# Side-chain requirements of a nanobody modelled against SdhE

SdhE is a small bacterial protein that assists the attachment of FAD to succinate dehydrogenase. The site studied here was mostly helical, comprising the C-terminal helix, part of an earlier helix and the neighbouring loops.

Target sequence: MSEELNDIDARRVCWHSRRGMLELDVILVPFAENKYLGLAEDDKRRYRDLLECEDPDLFAWFMEHQNPDDADFQRIVAVVLEYARSPK

Starting nanobody: AVQLQASGGGFVQPGGSLRLSCAASGFDFSRSIMNWFRQAPGKEREFVSEIVIEFDLTYYADSVKGRFTISRDNSKNTVYLQMNSLRAEDTATYYCAKLDVSSTYSDDIRYWGQGTQVTVSS

This is the structural model for those sequences.
């Protein structure tokens, strides 16, 4: 039961992570596909909430032009960027 | 290799203060997420504080809010824990940790330093 709900959640998150912008997709899609399921529940929630933000805000945060004002977004943006920078 | 060296523990009276240090090497400190945890005898290791180094974003366990302050010095690759208004229940071994987000599909993993003992007793 919980594995089926996790699989549905992960597929939805992966779908929402693809924004159609190369700059965002190269960061968000690998994170969603490869790391999201391993996050603590609070960070999963933060990521799902992050995906509801507008593309211009996401672009500014992930290109490091601006920082989010919201602490939850600050945390999850830092987690995603650290994953993107980590050797694979 | 990731290396974390915690220091600054000792004996202190209730109401006193200590400052712990954690010197770090072997990774990009400025972009890391660092923690303090503690473990009292017979108890599980518990979260104390976290800092997202790049943004100076800090988090605290409810039991230490207002008394403990986490900070960093990027020039020394060092995280600090300033502990004020210490209580007997703060007695524990304190551990510095670095969050590892590189693991695919796994729960949060941490690199741990050796601990430093804090004892609060009259």
């Amino acid at each position: 039961m919980s594995e089926e709900l996790n699989d549905i959640d992960a597929r939805r998150v992966c779908w929402h992570s693809r924004r159609g912008m190369l700059e965002l997709d190269v960061i968000l899609v690998p994170f969603a596909e490869n790391k999201y399921l391993g996050l603590a529940e609070d960070d999963k929630r933060r990521y799902r909430d992050l995906l509801e933000c507008e593309d211009p805000d996401l672009f500014a945060w992930f290109m490091e032009h601006q920082n989010p004002d919201d602490a939850d977004f600050q945390r999850i943006v830092a987690v995603v960027l650290e994953y993107a920078r980590s050797p694979k | 290799a990731v290396q974390l060296q915690a220091s600054g523990g000792g004996f202190v009276q209730p109401g006193g203060s200590l400052r712990l240090s954690c010197a770090a090497s072997g990774f990009d400190f400025s972009r890391s997420i660092m923690n303090w945890f503690r473990q009292a005898p017979g108890k599980e290791r518990e979260f104390v504080s976290e800092i997202v180094i790049e943004f100076d974003l800090t988090y605290y366990a409810d039991s230490v809010k207002g008394r403990f302050t986490i900070s960093r010095d990027n020039s020394k690759n060092t995280v600090y824990l300033q502990m004020n208004s210490l209580r007997a229940e703060d007695t524990a071994t304190y551990y510095c940790a670095k969050l590892d987000v590189s693991s695919t599909y796994s729960d949060d993993i941490r690199y741990w330093g050796q601990g430093t003992q804090v004892t609060v007793s009259s």

All structures and changes in binding were computed from predicted interfaces, and none was measured. Residues are numbered sequentially along each chain, without an antibody numbering scheme.

Initially, the binder's Arg31 (CDR1), Glu50 (CDR2) and Lys98 (CDR3) formed salt bridges with the target's Glu64, Arg75 and Glu82, respectively. Each variant was made from and compared with the best design so far, termed the reference.

## 1. Positions 54, 102 and 106

Changing glutamate 54 to lysine, serine 102 to glycine and serine 106 to arginine strengthened the modelled interaction. In CDR2, Glu54 had placed a negative charge beside the target's Glu64, whereas Lys54 formed a salt bridge with it. CDR3 positions 102 and 106 made only marginal contact before and after. Turning repulsion into attraction was a plausible explanation, although it was not tested alone. All three substitutions were carried forward.

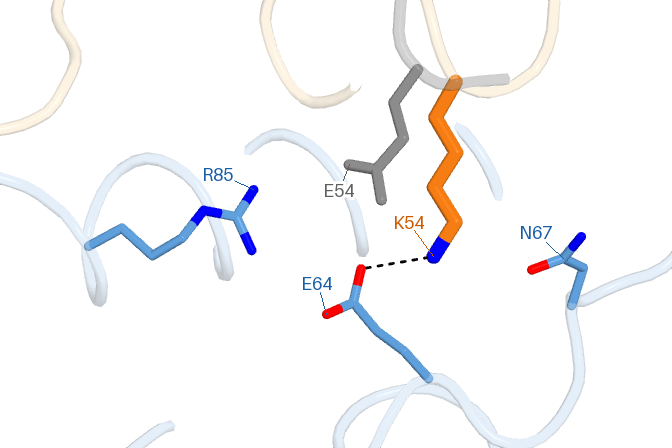
Glutamate 54 to lysine near target Glu64, with the old side chain in gray, the new one in orange and target residues in blue. Dashes in these pictures mark polar contacts in a single prediction; the discussion ignores those that don't recur across predictions.

## 2. Positions 31, 52 and 106

With arginine 31 to tryptophan, valine 52 to phenylalanine and arginine 106 to methionine, the modelled interaction became much weaker. Tryptophan could not reproduce Arg31's salt bridge to target Glu64, and phenylalanine may have crowded target Arg75 and Ala78, which Val52 had only grazed. No reliable complex was predicted to confirm either idea.

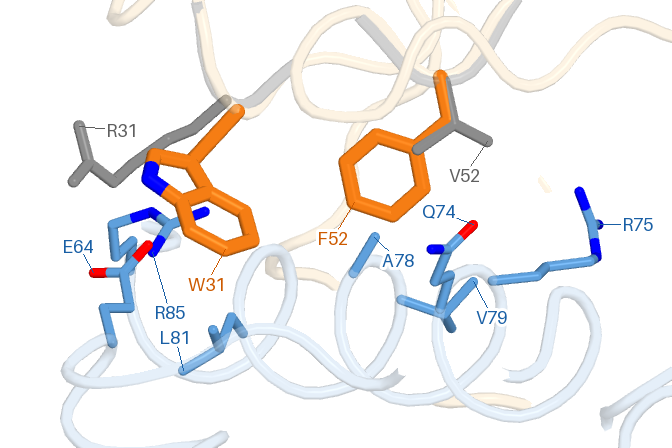
Arginine 31 to tryptophan and valine 52 to phenylalanine, overlaid on the reference pose near target Glu64, Arg75 and Ala78.

## 3. Positions 101 and 102

Substituting valine 101 to histidine and glycine 102 to glutamine greatly weakened the modelled interaction. Val101 had rested against target Val79, Glu82 and Tyr83, with a backbone hydrogen bond to target Lys35. Polar histidine may have suited this partly hydrophobic patch poorly, but the variant's placement was uncertain.

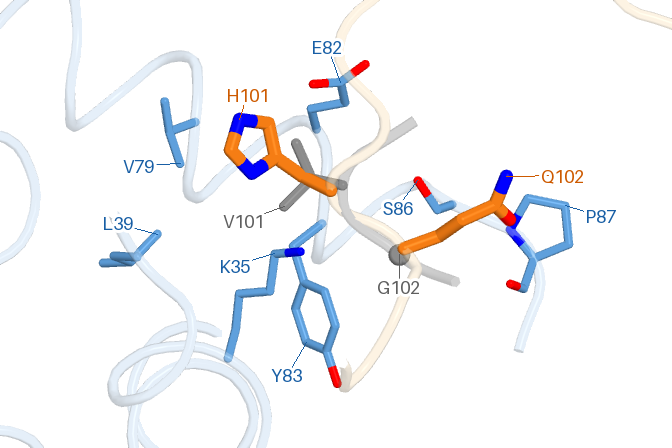
Valine 101 to histidine and glycine 102 to glutamine, with target Val79, Glu82 and Tyr83.

## 4. Positions 55 and 102

Phenylalanine 55 to methionine, paired with glycine 102 to tryptophan, gave a far weaker modelled interaction and no dependable pose. The Phe55 ring had lain against target Asn67, Pro68 and Gln74, while Gly102 had skimmed target Tyr83 and Ser86. Losing the ring or adding bulk at 102 could each have been responsible.

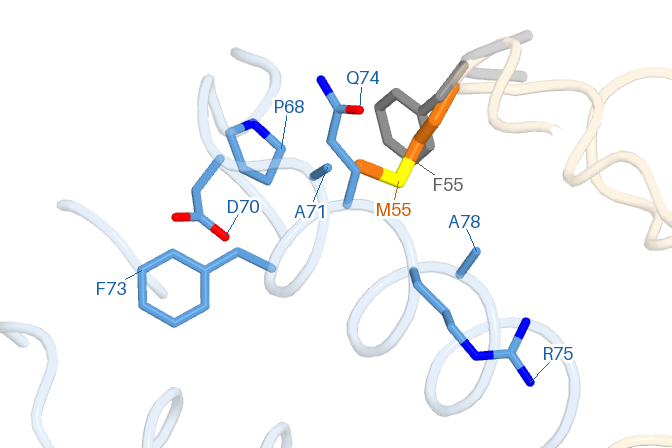
Phenylalanine 55 to methionine, overlaid on the reference pose near target Pro68 and Gln74.

## 5. Positions 54 and 106

After lysine 54 to asparagine and arginine 106 to lysine, the modelled interaction was weaker. Neutral Asn54 lost the salt bridge to target Glu64 and found no stable replacement, while Lys106 kept its position's charge and slight contact with target Gly38. The lost bridge was therefore the likelier cause.

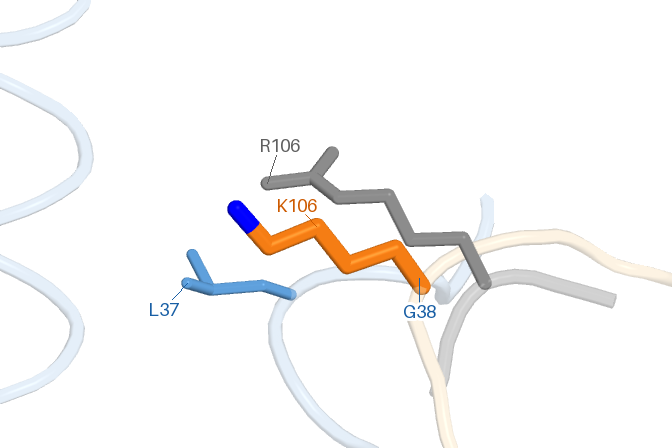
Arginine 106 to lysine beside target Leu37 and Gly38.

## 6. Position 57

Leucine 57 to glutamine left the modelled interaction essentially unchanged. Leu57 in CDR2 had contacted target Ala71 and Arg75, and glutamine retained only Ala71. In possible compensation, the binder's Val52 settled against Arg75 and its Tyr59 hydrogen-bonded to the Ala71 backbone. The reference kept leucine.

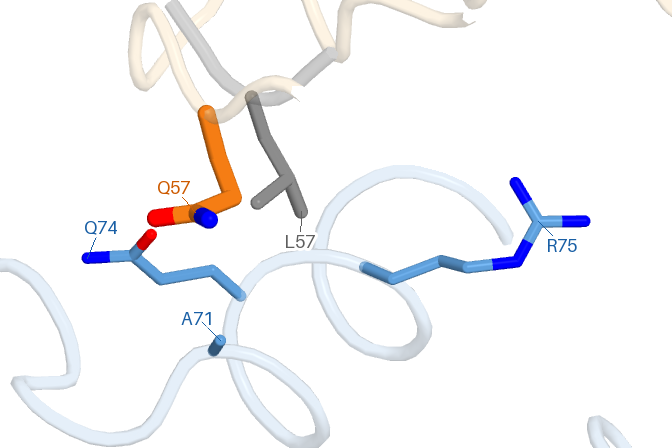
Leucine 57 to glutamine, with target Ala71, Gln74 and Arg75.

## 7. Positions 55, 105 and 108

Combining phenylalanine 55 to leucine, tyrosine 105 to methionine and aspartate 108 to glutamine made the modelled interaction much weaker. The substitutions removed the Phe55 ring beside target Pro68, the Tyr105 ring against target Asn34 and Leu37, and the charge pairing Asp108 with target Lys35. The new pose was unreliable, and these losses could not be separated.

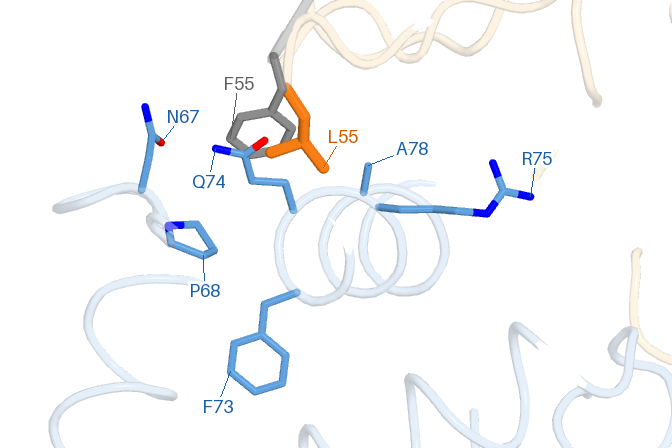
Phenylalanine 55 to leucine, overlaid on the reference pose near target Asn67, Pro68 and Gln74.

## 8. Positions 31, 54 and 107

Arginine 31 to glutamine, lysine 54 to arginine and aspartate 107 to tryptophan together weakened the modelled interaction sharply. Arg31 and Lys54 had both paired with target Glu64, and Asp107 had made a backbone hydrogen bond to target Lys35. Since position 54 stayed positive, neutralising 31 or enlarging 107 seemed more suspect, though the new contacts could not be established.

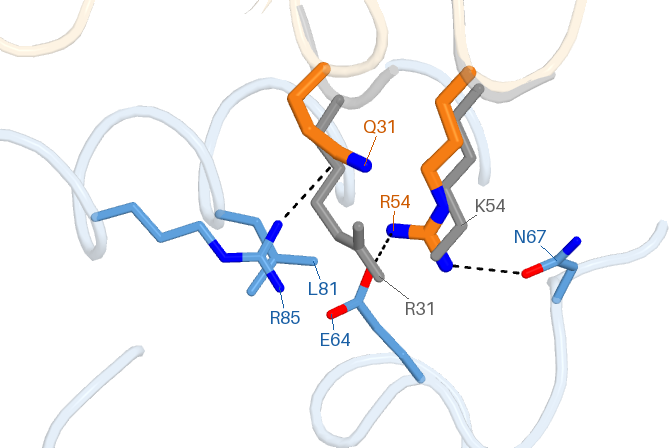
Lysine 54 to arginine and arginine 31 to glutamine near target Glu64 and Arg85.

## 9. Positions 55 and 110

With phenylalanine 55 to tyrosine and arginine 110 to tyrosine, the modelled interaction became stronger. Tyr55 preserved the ring's contacts with target Asn67, Pro68 and Gln74 and, in this model, also reached Ala78. A ring bearing a hydroxyl may suit this partly polar surface. Position 110 had no persistent target contact in either form, although an indirect contribution remained possible. Both substitutions entered the reference.

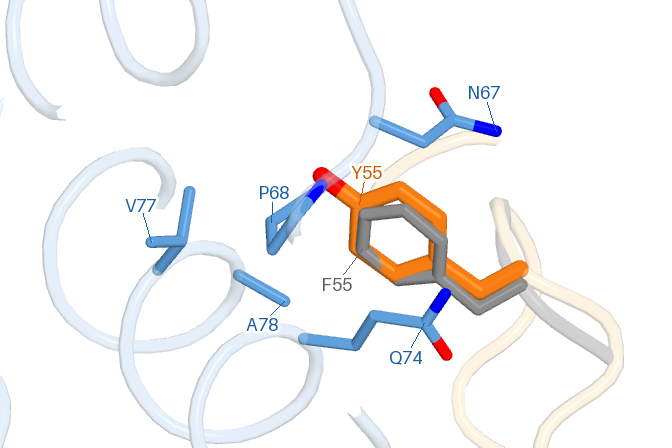
Phenylalanine 55 to tyrosine, with target Asn67, Pro68, Gln74 and Ala78.

## 10. Positions 99, 103 and 108

Changing leucine 99 to arginine, serine 103 to threonine and aspartate 108 to isoleucine produced a far weaker modelled interaction. Leu99 had lightly touched target Arg75 and Glu82, Ser103 had made a backbone hydrogen bond to target Lys35, and Asp108 by then only brushed target Ala40. Arginine near Arg75 might have been repelled, but without a trustworthy pose this remained conjecture.

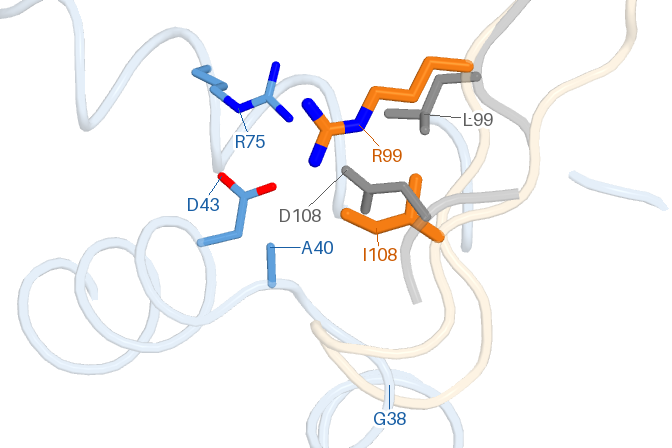
Leucine 99 to arginine and aspartate 108 to isoleucine, overlaid on the reference pose near target Arg75 and Ala40.

## 11. Positions 33, 102 and 106

The variant carrying isoleucine 33 to alanine, glycine 102 to phenylalanine and arginine 106 to lysine had a much weaker modelled interaction and could not be placed reliably. Alanine was probably too short to replace Ile33 of CDR1 against target Val79, and phenylalanine may have been too large beside target Tyr83 and Ser86. Arg106 had been peripheral.

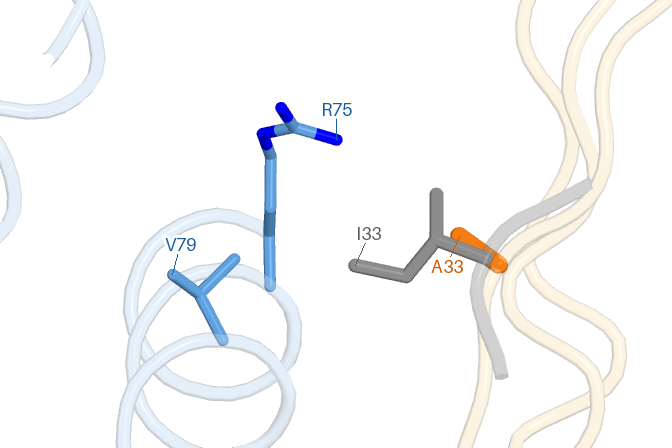
Isoleucine 33 to alanine, overlaid on the reference pose near target Arg75 and Val79.

## 12. Position 101

Valine 101 to leucine strengthened the modelled interaction. Leucine kept the packing against target Val79 and Tyr83 and the backbone hydrogen bond to Lys35, while its contact with target Glu82 became a backbone hydrogen bond. The longer hydrophobic side chain apparently seated CDR3 better, even though the binder's Asp100 now approached the similarly charged Glu82. This variant became the reference.

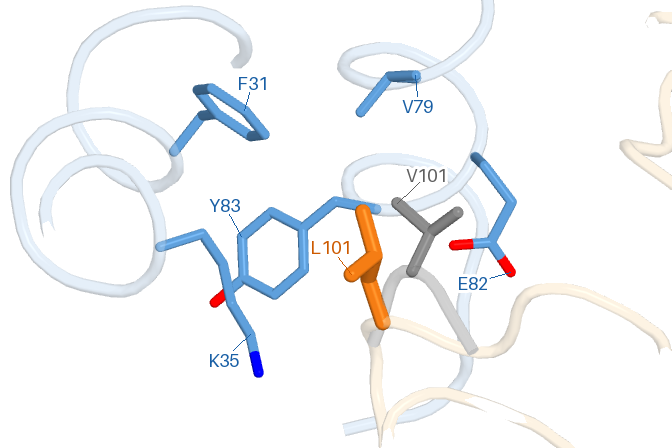
Valine 101 to leucine among target Lys35, Val79, Glu82 and Tyr83.

## 13. Positions 101 and 107

Following leucine 101 to proline and aspartate 107 to glycine, the modelled interaction was far weaker. Pro101 lay against target Glu82 and Tyr83 but lost Val79 and leucine's backbone hydrogen bonds, consistent with proline's rigid ring and missing amide hydrogen. Position 107, previously without lasting contact, gained backbone hydrogen bonds to target Lys35 and Gly38, which did not rescue the variant.

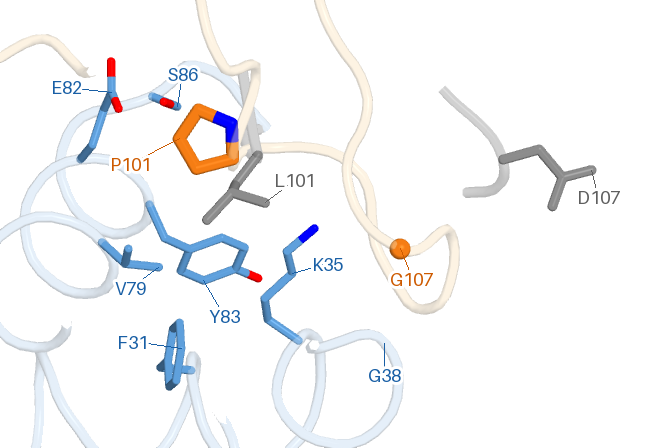
Leucine 101 to proline and aspartate 107 to glycine, with target Lys35, Gly38, Val79 and Glu82.

## 14. Positions 50, 54 and 57

Substituting glutamate 50 to isoleucine, lysine 54 to tyrosine and leucine 57 to tyrosine greatly weakened the modelled interaction and left the pose unresolved. CDR2 lost the charges pairing Glu50 with target Arg75 and Lys54 with target Glu64, and gained bulk beside target Ala71. Reduced charge complementarity was a likely contributor.

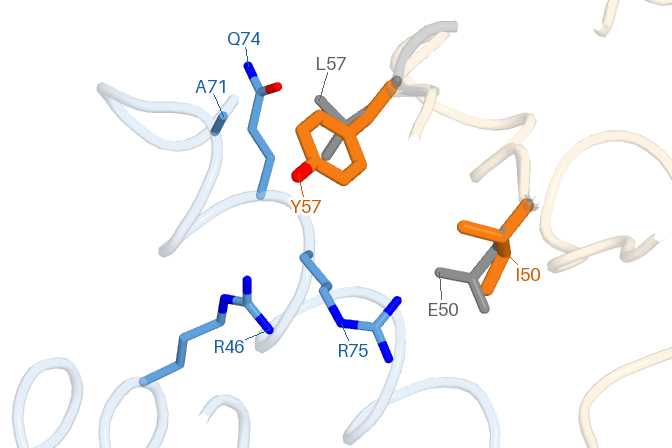
Leucine 57 to tyrosine and glutamate 50 to isoleucine, overlaid on the reference pose near target Ala71 and Arg75.

## 15. Positions 101 and 102

Returning leucine 101 to valine and glycine 102 to serine made the modelled interaction much weaker. Val101 contacted target Glu82 and Tyr83 but lacked leucine's backbone hydrogen bonds and packing against Val79, while Ser102 remained marginal. Because valine had reached target Val79 and Lys35 when next to glycine, serine may have altered the loop's conformation.

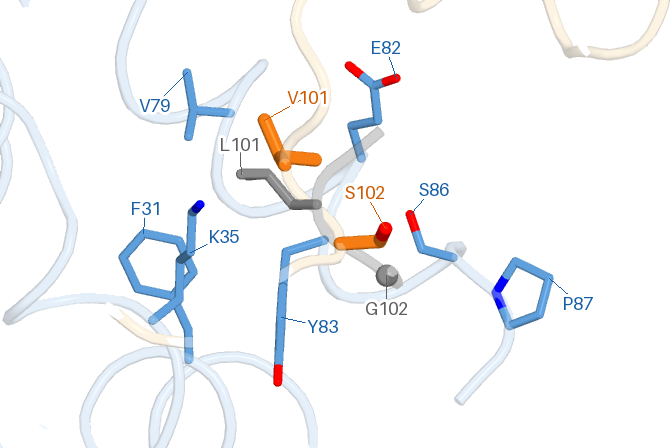
Leucine 101 to valine and glycine 102 to serine near target Val79, Tyr83 and Ser86.

## 16. Positions 59, 100 and 103

Tyrosine 59 to leucine, aspartate 100 to asparagine and serine 103 to methionine yielded a far weaker modelled interaction. Leu59 scarcely reached target Arg75, against which the tyrosine had rested. The other changes looked favourable: Asn100 exchanged repulsion from target Glu82 for a hydrogen bond to Ser86, and Met103 gained a backbone hydrogen bond to target Lys35. The lost ring was the evident cost, but the contacts did not fully explain so large a decline.

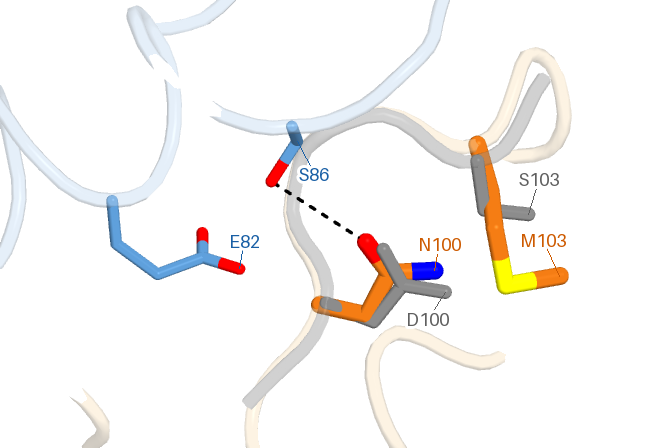
Aspartate 100 to asparagine and serine 103 to methionine, with target Glu82 and Ser86.

## 17. Position 101

Leucine 101 to alanine weakened the modelled interaction severely. Alanine packed only against target Glu82, losing Val79, Tyr83 and the backbone hydrogen bonds. New contacts from the binder's Ser103 and Arg106 to target Lys35 and Gly38 did not compensate. As a lone substitution, this pointed directly to a need for hydrophobic reach at 101.

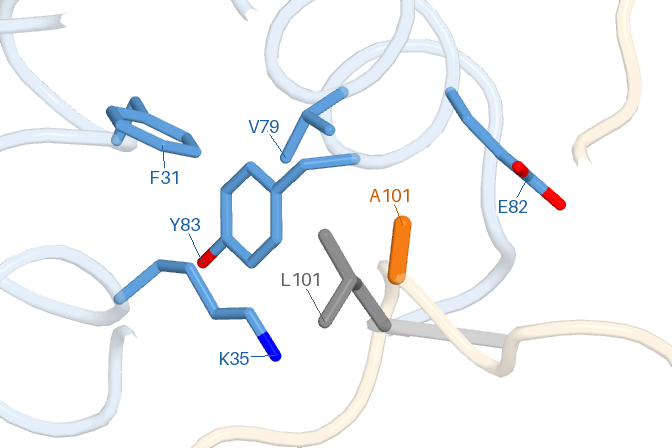
Leucine 101 to alanine beside target Val79, Glu82 and Tyr83.

## 18. Positions 99, 101 and 103

With leucine 99 to proline, leucine 101 to proline and serine 103 to arginine, the modelled interaction became much weaker. Position 99 lost its slight contact with target Val79 and Glu82. Pro101 lay against target Glu82 and Ser86, giving up Val79, Tyr83 and the backbone hydrogen bonds, while Arg103, like serine, only grazed target Lys35. The prolines probably distorted CDR3.

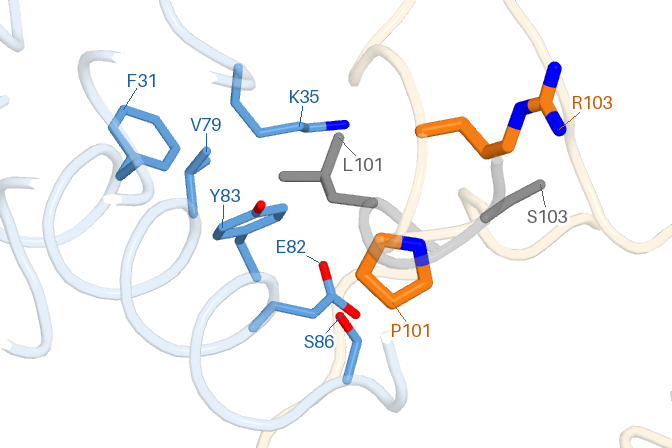
Leucine 101 to proline and serine 103 to arginine, with target Lys35, Glu82 and Ser86.

## The final design and the preferences of the site

Variant 12 was the best design overall, with a far stronger modelled interaction than the starting nanobody. It had acquired Lys54, Tyr55, Leu101, Gly102, Arg106 and Tyr110.

Final sequence: AVQLQASGGGFVQPGGSLRLSCAASGFDFSRSIMNWFRQAPGKEREFVSEIVIKYDLTYYADSVKGRFTISRDNSKNTVYLQMNSLRAEDTATYYCAKLDLGSTYRDDIYYWGQGTQVTVSS

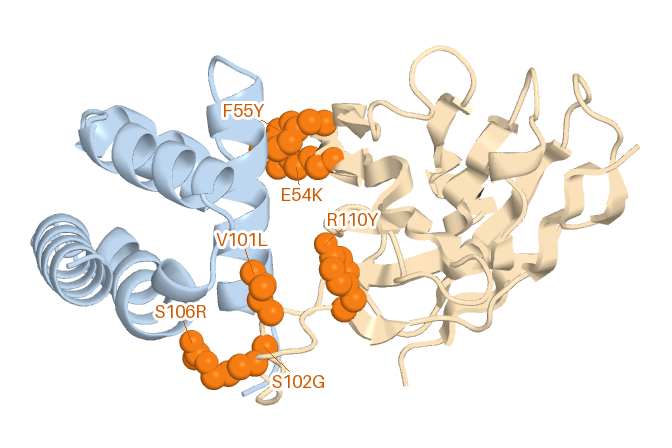
The final complex, with SdhE in pale blue, the nanobody in pale orange and side chains that differ from the start as orange spheres.

The predictions most clearly favoured leucine at binder position 101, reaching target Val79 and Tyr83 with backbone hydrogen bonds to Lys35 and Glu82. Evidence from combined substitutions also favoured positive charges at 31 and 54 facing target Glu64, an acid at 50 and an aromatic ring at 59 against target Arg75, tyrosine at 55 beside target Pro68, and a sizeable hydrophobic residue at 33 on target Val79. The salt bridge from Lys98 to target Glu82 persisted but was never tested, and position 57 tolerated glutamine.

The predictions argued against shortening position 101 to alanine and, less directly, against placing proline there, replacing Gly102 with larger residues, removing the rings at 55 and 59, or presenting an acid to the target's Glu64.